Designing an antibody Fv against a bacterial ABM domain-containing protein

Target sequence: MGTITIFARMSVEPENVPQVKPLAEEGCRAVRDQPGTLTYDWHYSDEHGTLVVLETYADSAAHIAHMQAEGHGEMMGSLMALIGSIEFYVLGEPTADHAAMLSAVPGAQFYSELANK

Starting Fv, with heavy-chain (VH) and light-chain (VL) domains: VH: EVKLEESGGGLVQPGGSMKLSCATSGFNIQFFSMDWVRQSPEKGLEWVAEIEPEYLGYATYYAESVKGRFTISRDDSKRRVYLQMNTLRAEDTGIYYCTGMFKPFGSEIYWGQGTLVTVSA VL: DVVMTQTPLSLPVSLGNQASISCRSSQSLVNIFEDNLLHWYLQKPGQSPKLLIYKASKRESGVPDRFSGSGSGTDFTLKISRVEAEDLGVYFCSQVLHTPMTFGSGTKLEIK

Predicted complex (target, then binder):
Amino acid sequence: MGTITIFARMSVEPENVPQVKPLAEEGCRAVRDQPGTLTYDWHYSDEHGTLVVLETYADSAAHIAHMQAEGHGEMMGSLMALIGSIEFYVLGEPTADHAAMLSAVPGAQFYSELANK
Amino acid sequence: EVKLEESGGGLVQPGGSMKLSCATSGFNIQFFSMDWVRQSPEKGLEWVAEIEPEYLGYATYYAESVKGRFTISRDDSKRRVYLQMNTLRAEDTGIYYCTGMFKPFGSEIYWGQGTLVTVSA
Amino acid sequence: DVVMTQTPLSLPVSLGNQASISCRSSQSLVNIFEDNLLHWYLQKPGQSPKLLIYKASKRESGVPDRFSGSGSGTDFTLKISRVEAEDLGVYFCSQVLHTPMTFGSGTKLEIK
């Protein structure tokens, strides 16, 4: 019930993928030290020219800790420099402070839980 | 490789006009706040103007000392930023730097190499 | 505007000795992510400013570990543990939390 899922879809020109890959790899290494980061998956489609990132956090506090982790802001700035568009979906029930942080991301959209298994 | 390259500086008489250009490469400025910062021996580093990205409505802000005389603009498709400077004064003399930052997360700030503007009779 | 007060304005030092530079802001530089948005730059003669330390204490890639930053809130310090000839130039701090961004007046590091 309290998990937060982030789904981001970004256009990335194929010539920029070599620069995105090391950012993704460093991000994936960093989350190994974050027990509240439950999934952190990056996928790229050559056919669609699109990067998809799927993240699941135990709760708002876990995602806040992820965003405050060393190097995260720098990684976000570097990533934003390499993309052409972004769709950023926040799924679940973030706390007010968490939602305020997430609203800073361009195009952030919030979806409340309708059902779960 | 992030690069910001300013051009258009030079010598100009008081009351004259000049347009600076900043060509960016190695990053997409679409989501970045872009600023002009100038440097002189008398005043050190001094912020001049800012233009916010499209998703923030391209809002512009100016230092009081240049308001009404300078206009900042951007062309995201060309990855360029401009500073139109009118009614130039001797105190506008300095090195002008183009800068960029992704504001939401306090990212590092990118700097250009600077272009010299000299306002002298 | 946030006033950045930097001391000393000139710092003569012998090679191999420590240098210490202070930067104080008129307002807190802590953001909602608990980062201190205070950066340190070195400007060598004829060059643009180069980032050394960001967010008060984090070394930029390629910056030697003899450079260190510390402090929080309104009081910040840059230290160079063993000054080398390549370290000469003007050091300045900047804040980017409050609009407009503002800068310290600079510290000229001079080799005795």
């Amino acid at each position: 019930m309290g998990t937060i899922t982030i789904f981001a879809r970004m256009s990335v020109e194929p010539e920029n993928v070599p620069q995105v890959k090391p950012l993704a790899e460093e991000g994936c290494r960093a989350v190994r030290d974050q027990p509240g980061t439950l999934t952190y998956d990056w996928h790229y489609s050559d056919e669609h020219g699109t990067l998809v990132v799927l993240e699941t956090y135990a709760d708002s506090a876990a995602h806040i800790a992820h965003m405050q982790a060393e190097g995260h802001g720098e990684m976000m700035g570097s990533l934003m420099a390499l993309i052409g568009s972004i769709e950023f979906y926040v799924l679940g029930e973030p706390t007010a402070d968490h939602a305020a942080m997430l609203s800073a991301v361009p195009g952030a959209q919030f979806y409340s839980e309708l059902a779960n298994k | 490789e992030v690069k910001l390259e300013e051009s258009g500086g030079g010598l100009v008489q008081p009351g004259g006009s000049m347009k600076l250009s900043c060509a960016t490469s190695g990053f997409n400025i679409q989501f970045f706040s872009m600023d002009w910062v100038r440097q002189s021996p008398e005043k050190g580093l001094e912020w001049v103007a800012e233009i916010e990205p499209e998703y923030l409505g391209y809002a512009t802000y100016y230092a009081e000392s240049v308001k009404g005389r300078f206009t900042i603009s951007r062309d995201d498709s060309k990855r360029r930023v401009y500073l139109q400077m009118n009614t130039l004064r001797a105190e506008d003399t300095g090195i002008y730097y183009c800068t960029g930052m992704f504001k939401p997360f306090g990212s590092e700030i990118y700097w250009g190499q600077g272009t010299l503007v000299t306002v002298s009779a | 505007d946030v006033v950045m007060t930097q001391t000393p304005l000139s710092l003569p030092v012998s090679l191999g000795n420590q240098a210490s530079i202070s930067c104080r802001s008129s307002q807190s530089l802590v953001n909602i992510f608990e980062d201190n948005l205070l950066h340190w730059y070195l400007q060598k003669p004829g060059q643009s400013p180069k980032l050394l330390i960001y967010k008060a204490s984090k070394r930029e890639s390629g910056v030697p570990d003899r450079f260190s930053g510390s402090g929080s809130g309104t009081d910040f310090t840059l230290k160079i543990s063993r000054v080398e000839a390549e370290d000469l130039g003007v050091y300045f701090c900047s804040q980017v939390l409050h609009t407009p961004m503002t800068f310290g007046s600079g510290t000229k590091l001079e080799i005795k």

The site combined the target's helical residues from Met67 to Ala81, a loop and strand from Ile83 to Ile86, and Met101, Ala104 and Pro106. Much of it was nonpolar, with glycines leaving backbone accessible and Glu74 offering a negative charge. The heavy-chain loop CDR-H1 lay against the target's Met80 to Ile86, CDR-H3 crossed the helical surface, and light-chain residues met Met67, Glu74 and Met101.

Numbering is sequential along each chain. All structures and outcomes were computed, with no experimental confirmation. Each variant was made from, and compared with, the best design so far, called the reference.

Predicted affinity for heavy-chain Gln30 to Lys and Phe102 to Tyr, with light-chain Glu34 to Thr, improved. In CDR-H1, Lys30 kept the hydrogen bond to the target's Gly84 backbone. In CDR-H3, Tyr102 still covered the target's Gly77 and Met80 but left Pro106, while position 34 in CDR-L1 only grazed its Gln68 either way. These contacts did not explain the gain. All three edits were carried forward.

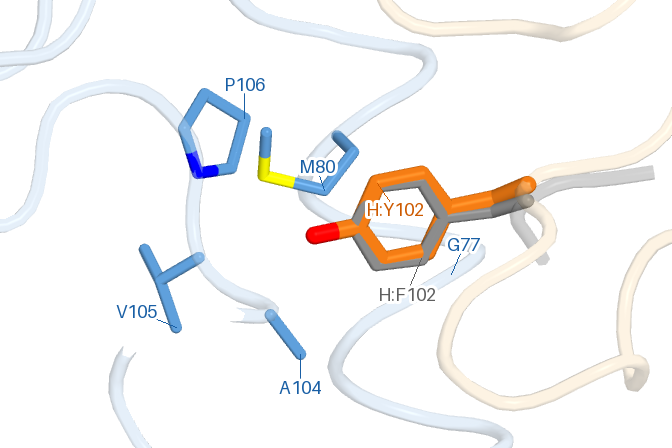
Heavy-chain Phe102 to Tyr, with the old side chain gray, the new one orange, and target residues including Gly77, Met80 and Pro106 blue. Throughout, dashed lines are the polar contacts of just the one model drawn; some don't hold up in repeat predictions, and the text doesn't count them.

Once heavy-chain Phe27 to Trp, Leu56 to Arg and Glu108 to Tyr were made, the modelled interaction was strengthened. Trp27 rested on the target's Ala81 as Phe had, and position 56 in CDR-H2 made no lasting contact. In CDR-H3, Tyr108 gave up a hydrogen bond to the target's Ser78 but extended the packing from Gly77 and Ser78 to Ala81. A ring may suit these small residues better than a carboxylate, though no edit was isolated. This variant became the reference.

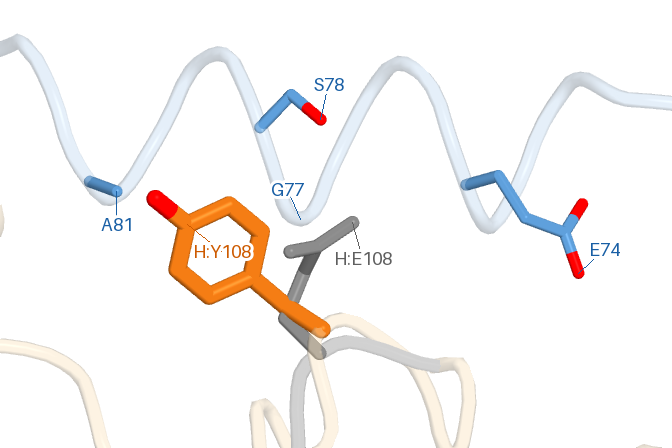
Heavy-chain Glu108 to Tyr beside the target's Gly77, Ser78 and Ala81.

The variant with heavy-chain Pro104 to Leu and light-chain Lys55 to Ser, set against the reference, was a weaker predicted binder. Leu104 in CDR-H3 reached the target's Val105 as well as Ala104. However, Ser55 in CDR-L2 lost the salt bridge to the target's Glu74, and heavy-chain Ser107 lost its hydrogen bond to the Gly73 backbone. The extra packing apparently could not compensate.

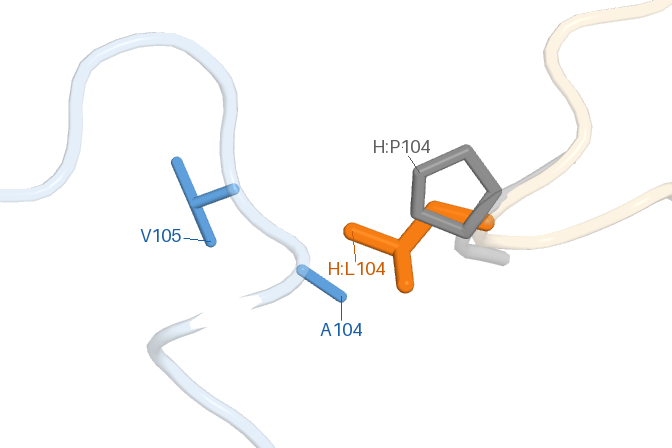
Heavy-chain Pro104 to Leu beside the target's Ala104 and Val105.

With heavy-chain Trp27 to Phe, Lys30 to Gln and Phe31 to Tyr, predicted affinity fell sharply. Phe27 still met the target's Ala81, but Gln30 lacked the bond to Gly84. Phe31 in CDR-H1 had nestled among the target's Met80, Ile83 to Ile86 and Pro106, whereas Tyr31 traded some packing for hydrogen bonds to the Gly84 and Ile86 backbone. Burying a hydroxyl there may be costly, although the two reversions could share the blame.

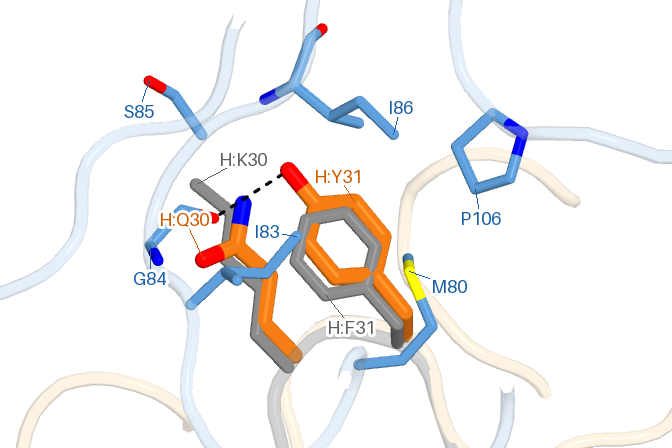
Heavy-chain Phe31 to Tyr and Lys30 to Gln near the target's Met80, Ile83 to Ile86 and Pro106.

For heavy-chain Asn28 to His and Phe105 to Glu, with light-chain Phe33 to Leu, predicted affinity was severely compromised. His28 in CDR-H1 lost Asn's hydrogen bonds to the backbone of the target's Ala81 and Ile83. Phe105 in CDR-H3 had covered the target's His72, Gly73 and Met76, and Phe33 in CDR-L1 its Met67 and Met101. Their replacements instead met the target's Arg32 and Lys21 respectively, outside the site, suggesting that the Fv had shifted without these anchors.

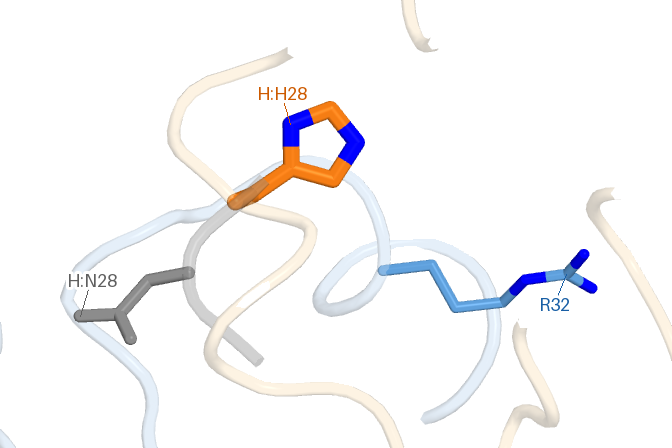
Heavy-chain Asn28 to His, with the old binder laid onto the new pose and the target's Arg32 drawn.

After heavy-chain Pro104 to Met, Ser107 to Thr and Tyr108 to Leu, all in CDR-H3, the modelled interaction was roughly preserved. Met104 added the target's Val105, and Thr107 kept the Gly73 hydrogen bond while packing against Gly73 and Glu74. Leu108 no longer reached the target's Ala81. Small gains and losses may have cancelled, and the reference stood.

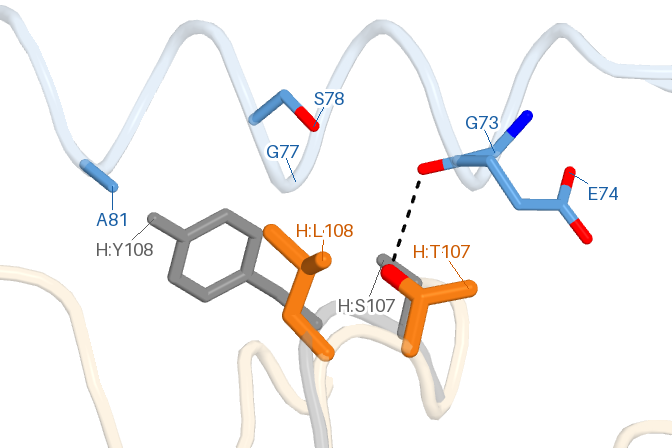
Heavy-chain Tyr108 to Leu and Ser107 to Thr beside the target's Gly73, Glu74, Gly77, Ser78 and Ala81.

The variant with heavy-chain Phe32 to Leu and light-chain Tyr54 to Ser and Lys55 to Asn was predicted to bind more weakly. Phe32 in CDR-H1 had covered the target's Met80 and Ala81, but Leu scarcely reached Ala81. Framework position 54 and its neighbor 55 both let go of the target's Glu74, probably because short, neutral side chains supplied neither reach nor charge.

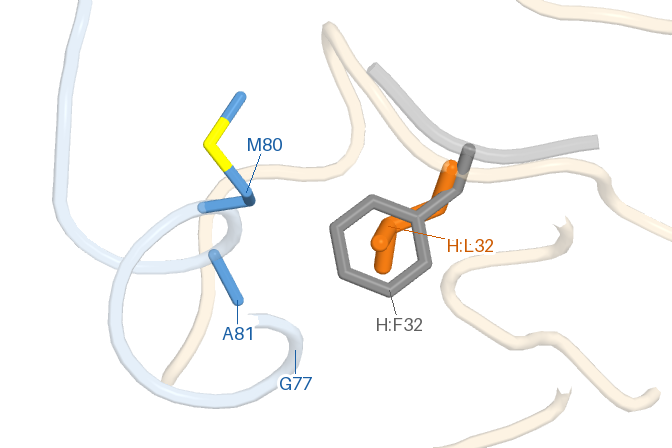
Heavy-chain Phe32 to Leu beside the target's Gly77, Met80 and Ala81.

With heavy-chain Ser107 to Lys and light-chain Ile32 to Lys, computed affinity dropped steeply. Lys107 lost the bond to the target's Gly73 and only brushed Glu74, so a nearby opposite charge did not guarantee a salt bridge. In CDR-L1, Lys32 abandoned Ile's nonpolar contact with the target's Met101. Heavy-chain Tyr108 also came away from the helix.

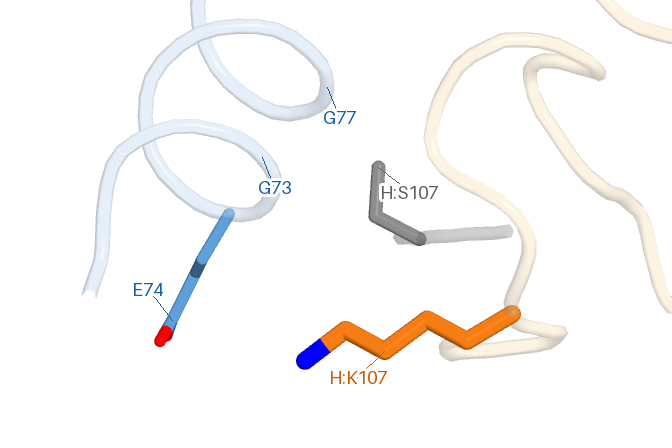
Heavy-chain Ser107 to Lys near the target's Gly73, Glu74 and Gly77.

Predicted affinity for heavy-chain Phe32 to Tyr and Tyr102 to Met was compromised. Tyr32 gained a hydrogen bond to the target's Gly77 backbone but left Met80, while Met102 exchanged Gly77 for Pro106. Heavy-chain Phe105 and Tyr108 lost some packing too, suggesting that the new bond did not repay a disturbed fit along the helix.

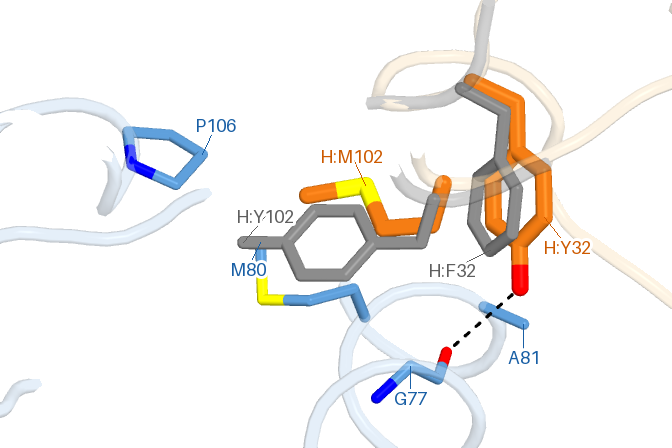
Heavy-chain Tyr102 to Met and Phe32 to Tyr around the target's Gly77, Met80, Ala81 and Pro106.

Once heavy-chain Lys30 to Gln, Pro104 to Ser and Tyr108 to Glu were made, the modelled interaction was undermined. Gln30 kept the bond to the target's Gly84, Ser104 added one to the Ala104 backbone, and Glu108 bonded to Ser78 but left Ala81. Polar groups must shed water to form such bonds, which may explain why adding them did not help.

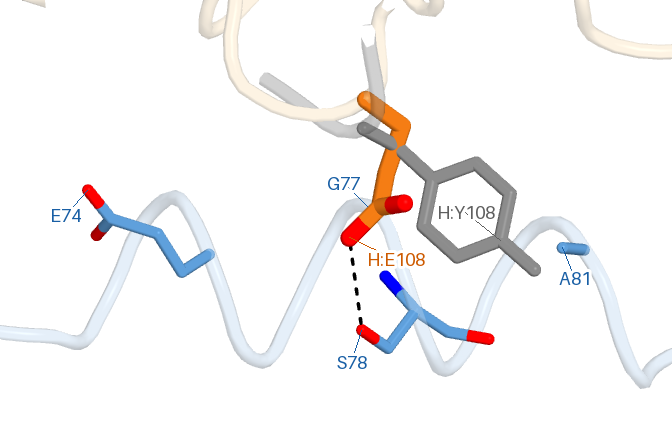
Heavy-chain Tyr108 to Glu beside the target's Glu74, Gly77, Ser78 and Ala81.

The variant with heavy-chain Ser107 to Asn and Tyr108 to Ile was predicted to bind about as well as the reference. Asn107 lost the bond to the target's Gly73, and Ile108 touched only Gly77. The lost contacts therefore seemed dispensable, and the reference was kept.

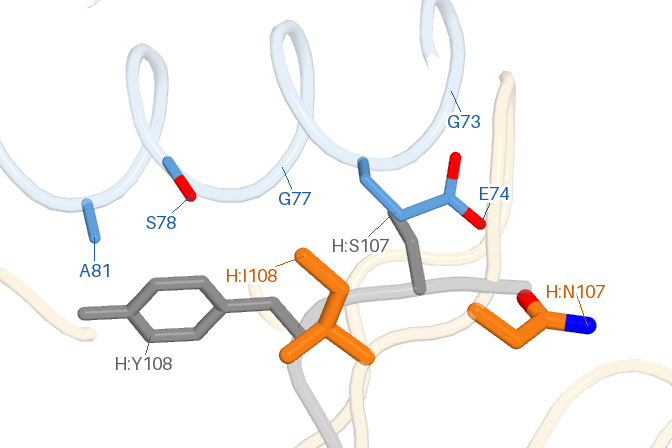
Heavy-chain Tyr108 to Ile and Ser107 to Asn along the target's Gly73, Glu74, Gly77, Ser78 and Ala81.

With heavy-chain Tyr102 to Phe and light-chain Thr34 to Gly, computed affinity stayed about level. Phe102 retained the target's Gly77 and Met80 and regained Pro106, Gly34 remained marginal to its Gln68, and heavy-chain Tyr108 lost its packing. The hydroxyl at heavy-chain position 102 appeared inessential. Neither edit was adopted.

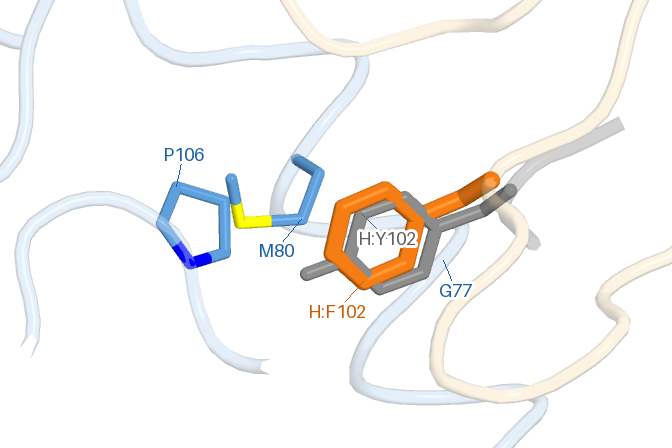
Heavy-chain Tyr102 to Phe beside the target's Gly77, Met80 and Pro106.

For heavy-chain Phe31 to Gly and Ser107 to Thr, with light-chain Phe33 to Ile, predicted affinity was greatly compromised. No reliable pose emerged, so new contacts could not be assigned. Since Thr107 had been tolerated earlier, the likelier cause was removing the rings that lay against the target's strand and its Met67 and Met101.

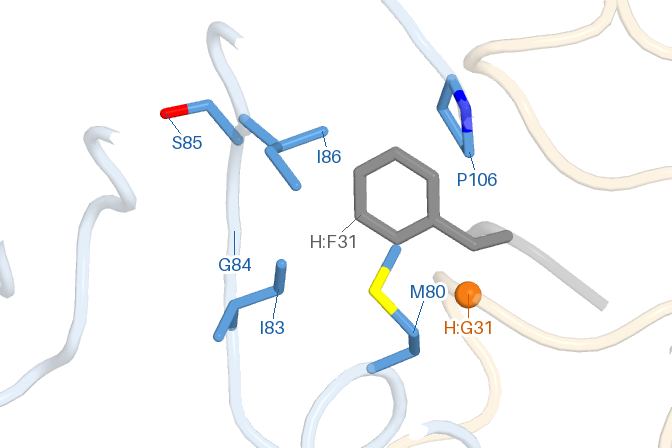
Heavy-chain Phe31 to Gly, with the variant laid onto the earlier pose beside the target's Met80, Ile83 to Ile86 and Pro106.

When heavy-chain Phe32 to Tyr and Tyr102 to Trp were combined with light-chain Lys55 to Tyr, the modelled interaction was badly undermined. Tyr32 bonded to the target's Gly77 and Trp102 added Pro106, but Tyr55 replaced the salt bridge to Glu74 with packing alone. Heavy-chain Ser107 and Tyr108 also lost contacts. Crowding by larger rings and the missing charge were both plausible causes.

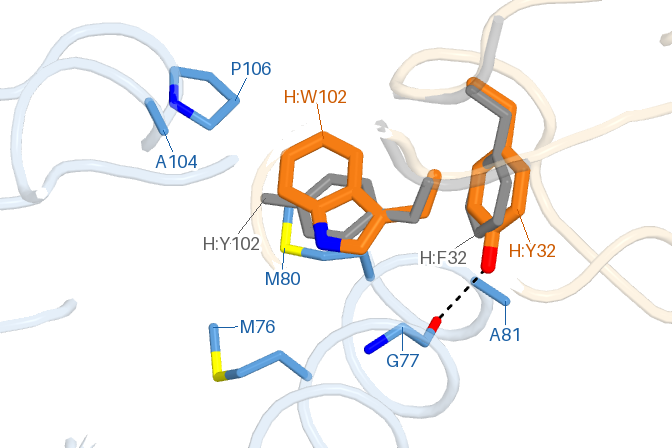
Heavy-chain Tyr102 to Trp and Phe32 to Tyr around the target's Met76, Gly77, Met80, Ala81 and Pro106.

The variant with heavy-chain Tyr55 to Thr and Ser107 to Asn, plus light-chain Thr34 to Val, was a far weaker predicted binder. Thr55 in CDR-H2 still touched the target's Pro106, Asn107 bonded to Gly73, and Val34 grazed Gln68, all as before. The contacts left the drop unexplained, although a ring may cover proline better than Thr can.

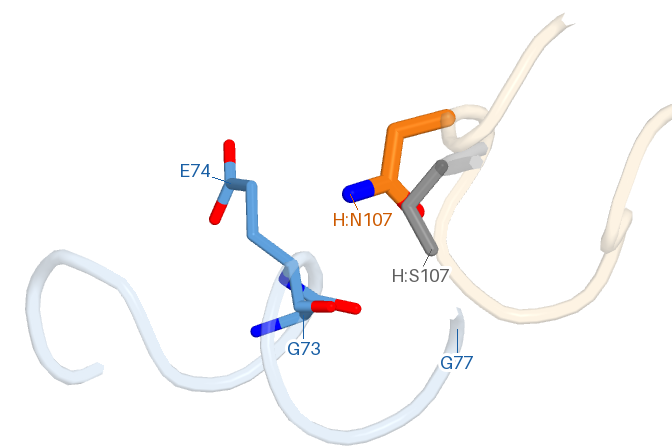
Heavy-chain Ser107 to Asn near the target's Gly73, Glu74 and Gly77.

With heavy-chain Tyr110 to Thr and light-chain Leu97 to Asn, predicted affinity rose. Neither position, in CDR-H3 and CDR-L3 respectively, made lasting target contact before or after. Heavy-chain Tyr102 gained the target's Pro106, while light-chain Lys58 lost salt bridges to its Glu70 and Glu74. The benefit was presumably indirect, perhaps through loop shape. This variant became the reference.

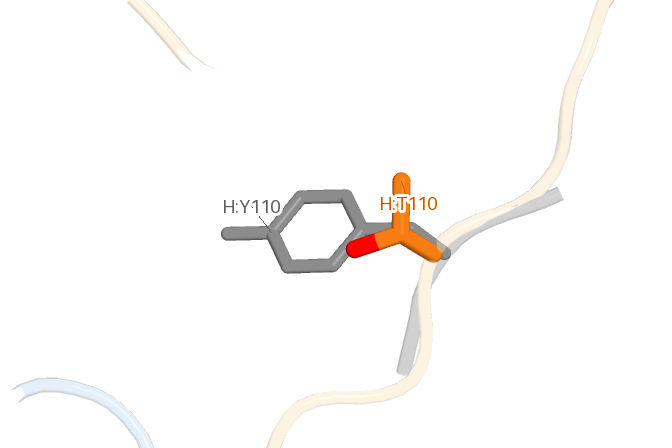
Heavy-chain Tyr110 to Thr, with no target residue close enough to draw.

Predicted affinity for heavy-chain Lys30 to Arg and Phe32 to Leu, with light-chain Tyr54 to Arg, was heavily compromised. Arg30 kept the bond to the target's Gly84, and Arg54 lay against Glu74 without forming a salt bridge. Leu32 again lost the target's Met80, making the missing ring a likely contributor.

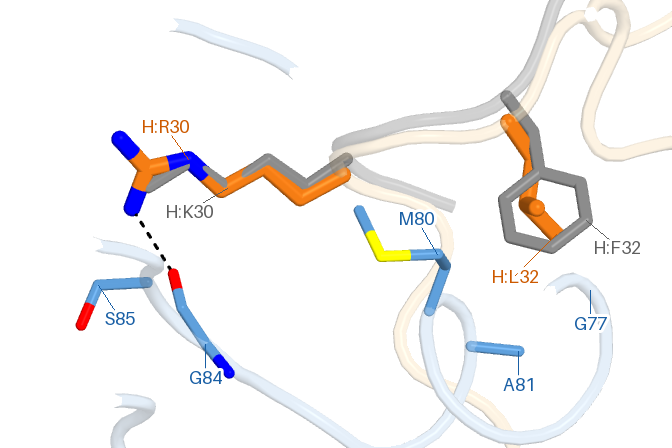
Heavy-chain Phe32 to Leu and Lys30 to Arg near the target's Met80, Ala81, Gly84 and Ser85.

The best design overall carried heavy-chain Trp27, Lys30, Arg56, Tyr102, Tyr108 and Thr110, with light-chain Thr34 and Asn97. Its interface was confidently modelled, and its predicted binding was far stronger than at the start.

Final sequence: VH: EVKLEESGGGLVQPGGSMKLSCATSGWNIKFFSMDWVRQSPEKGLEWVAEIEPEYRGYATYYAESVKGRFTISRDDSKRRVYLQMNTLRAEDTGIYYCTGMYKPFGSYITWGQGTLVTVSA VL: DVVMTQTPLSLPVSLGNQASISCRSSQSLVNIFTDNLLHWYLQKPGQSPKLLIYKASKRESGVPDRFSGSGSGTDFTLKISRVEAEDLGVYFCSQVNHTPMTFGSGTKLEIK

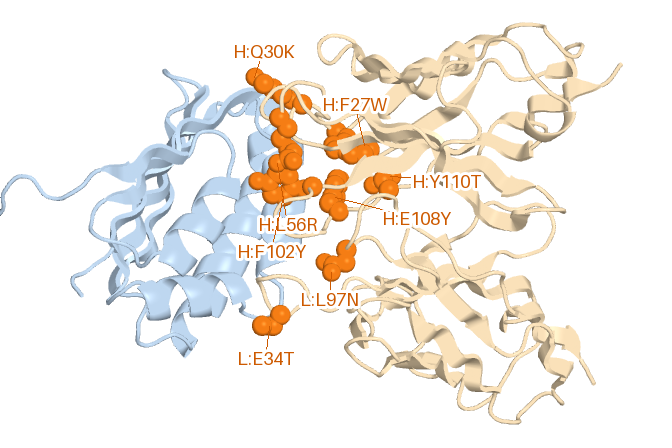
The final complex, with the target pale blue, the binder pale orange, and side chains that differ from the start as orange spheres.

Because edits always came in groups, the lessons for single positions remained inferences. The predictions favored aromatic cover for the target's nonpolar surface: heavy-chain Phe31 against the strand, Phe32 on Met80 and Ala81, Tyr or Phe at 102 over Gly77 and Met80, Phe105 near Met76, and Tyr55 on Pro106. Light-chain Ile32 and Phe33 supplied nonpolar partners for the target's Met101 and Met67. The favored polar contacts were heavy-chain Asn28 and Lys30 to the backbone around the target's Ala81 to Gly84, and light-chain Lys55, flanked by Tyr54, to its Glu74.

Heavy-chain positions 107 and 108 tolerated several neutral side chains, and Tyr108 made no steady contact in the final model. The predictions disfavored shrinking the anchoring rings, adding hydroxyls to heavy-chain Phe31 or Phe32, placing charges on nonpolar patches, and removing the charge of light-chain Lys55.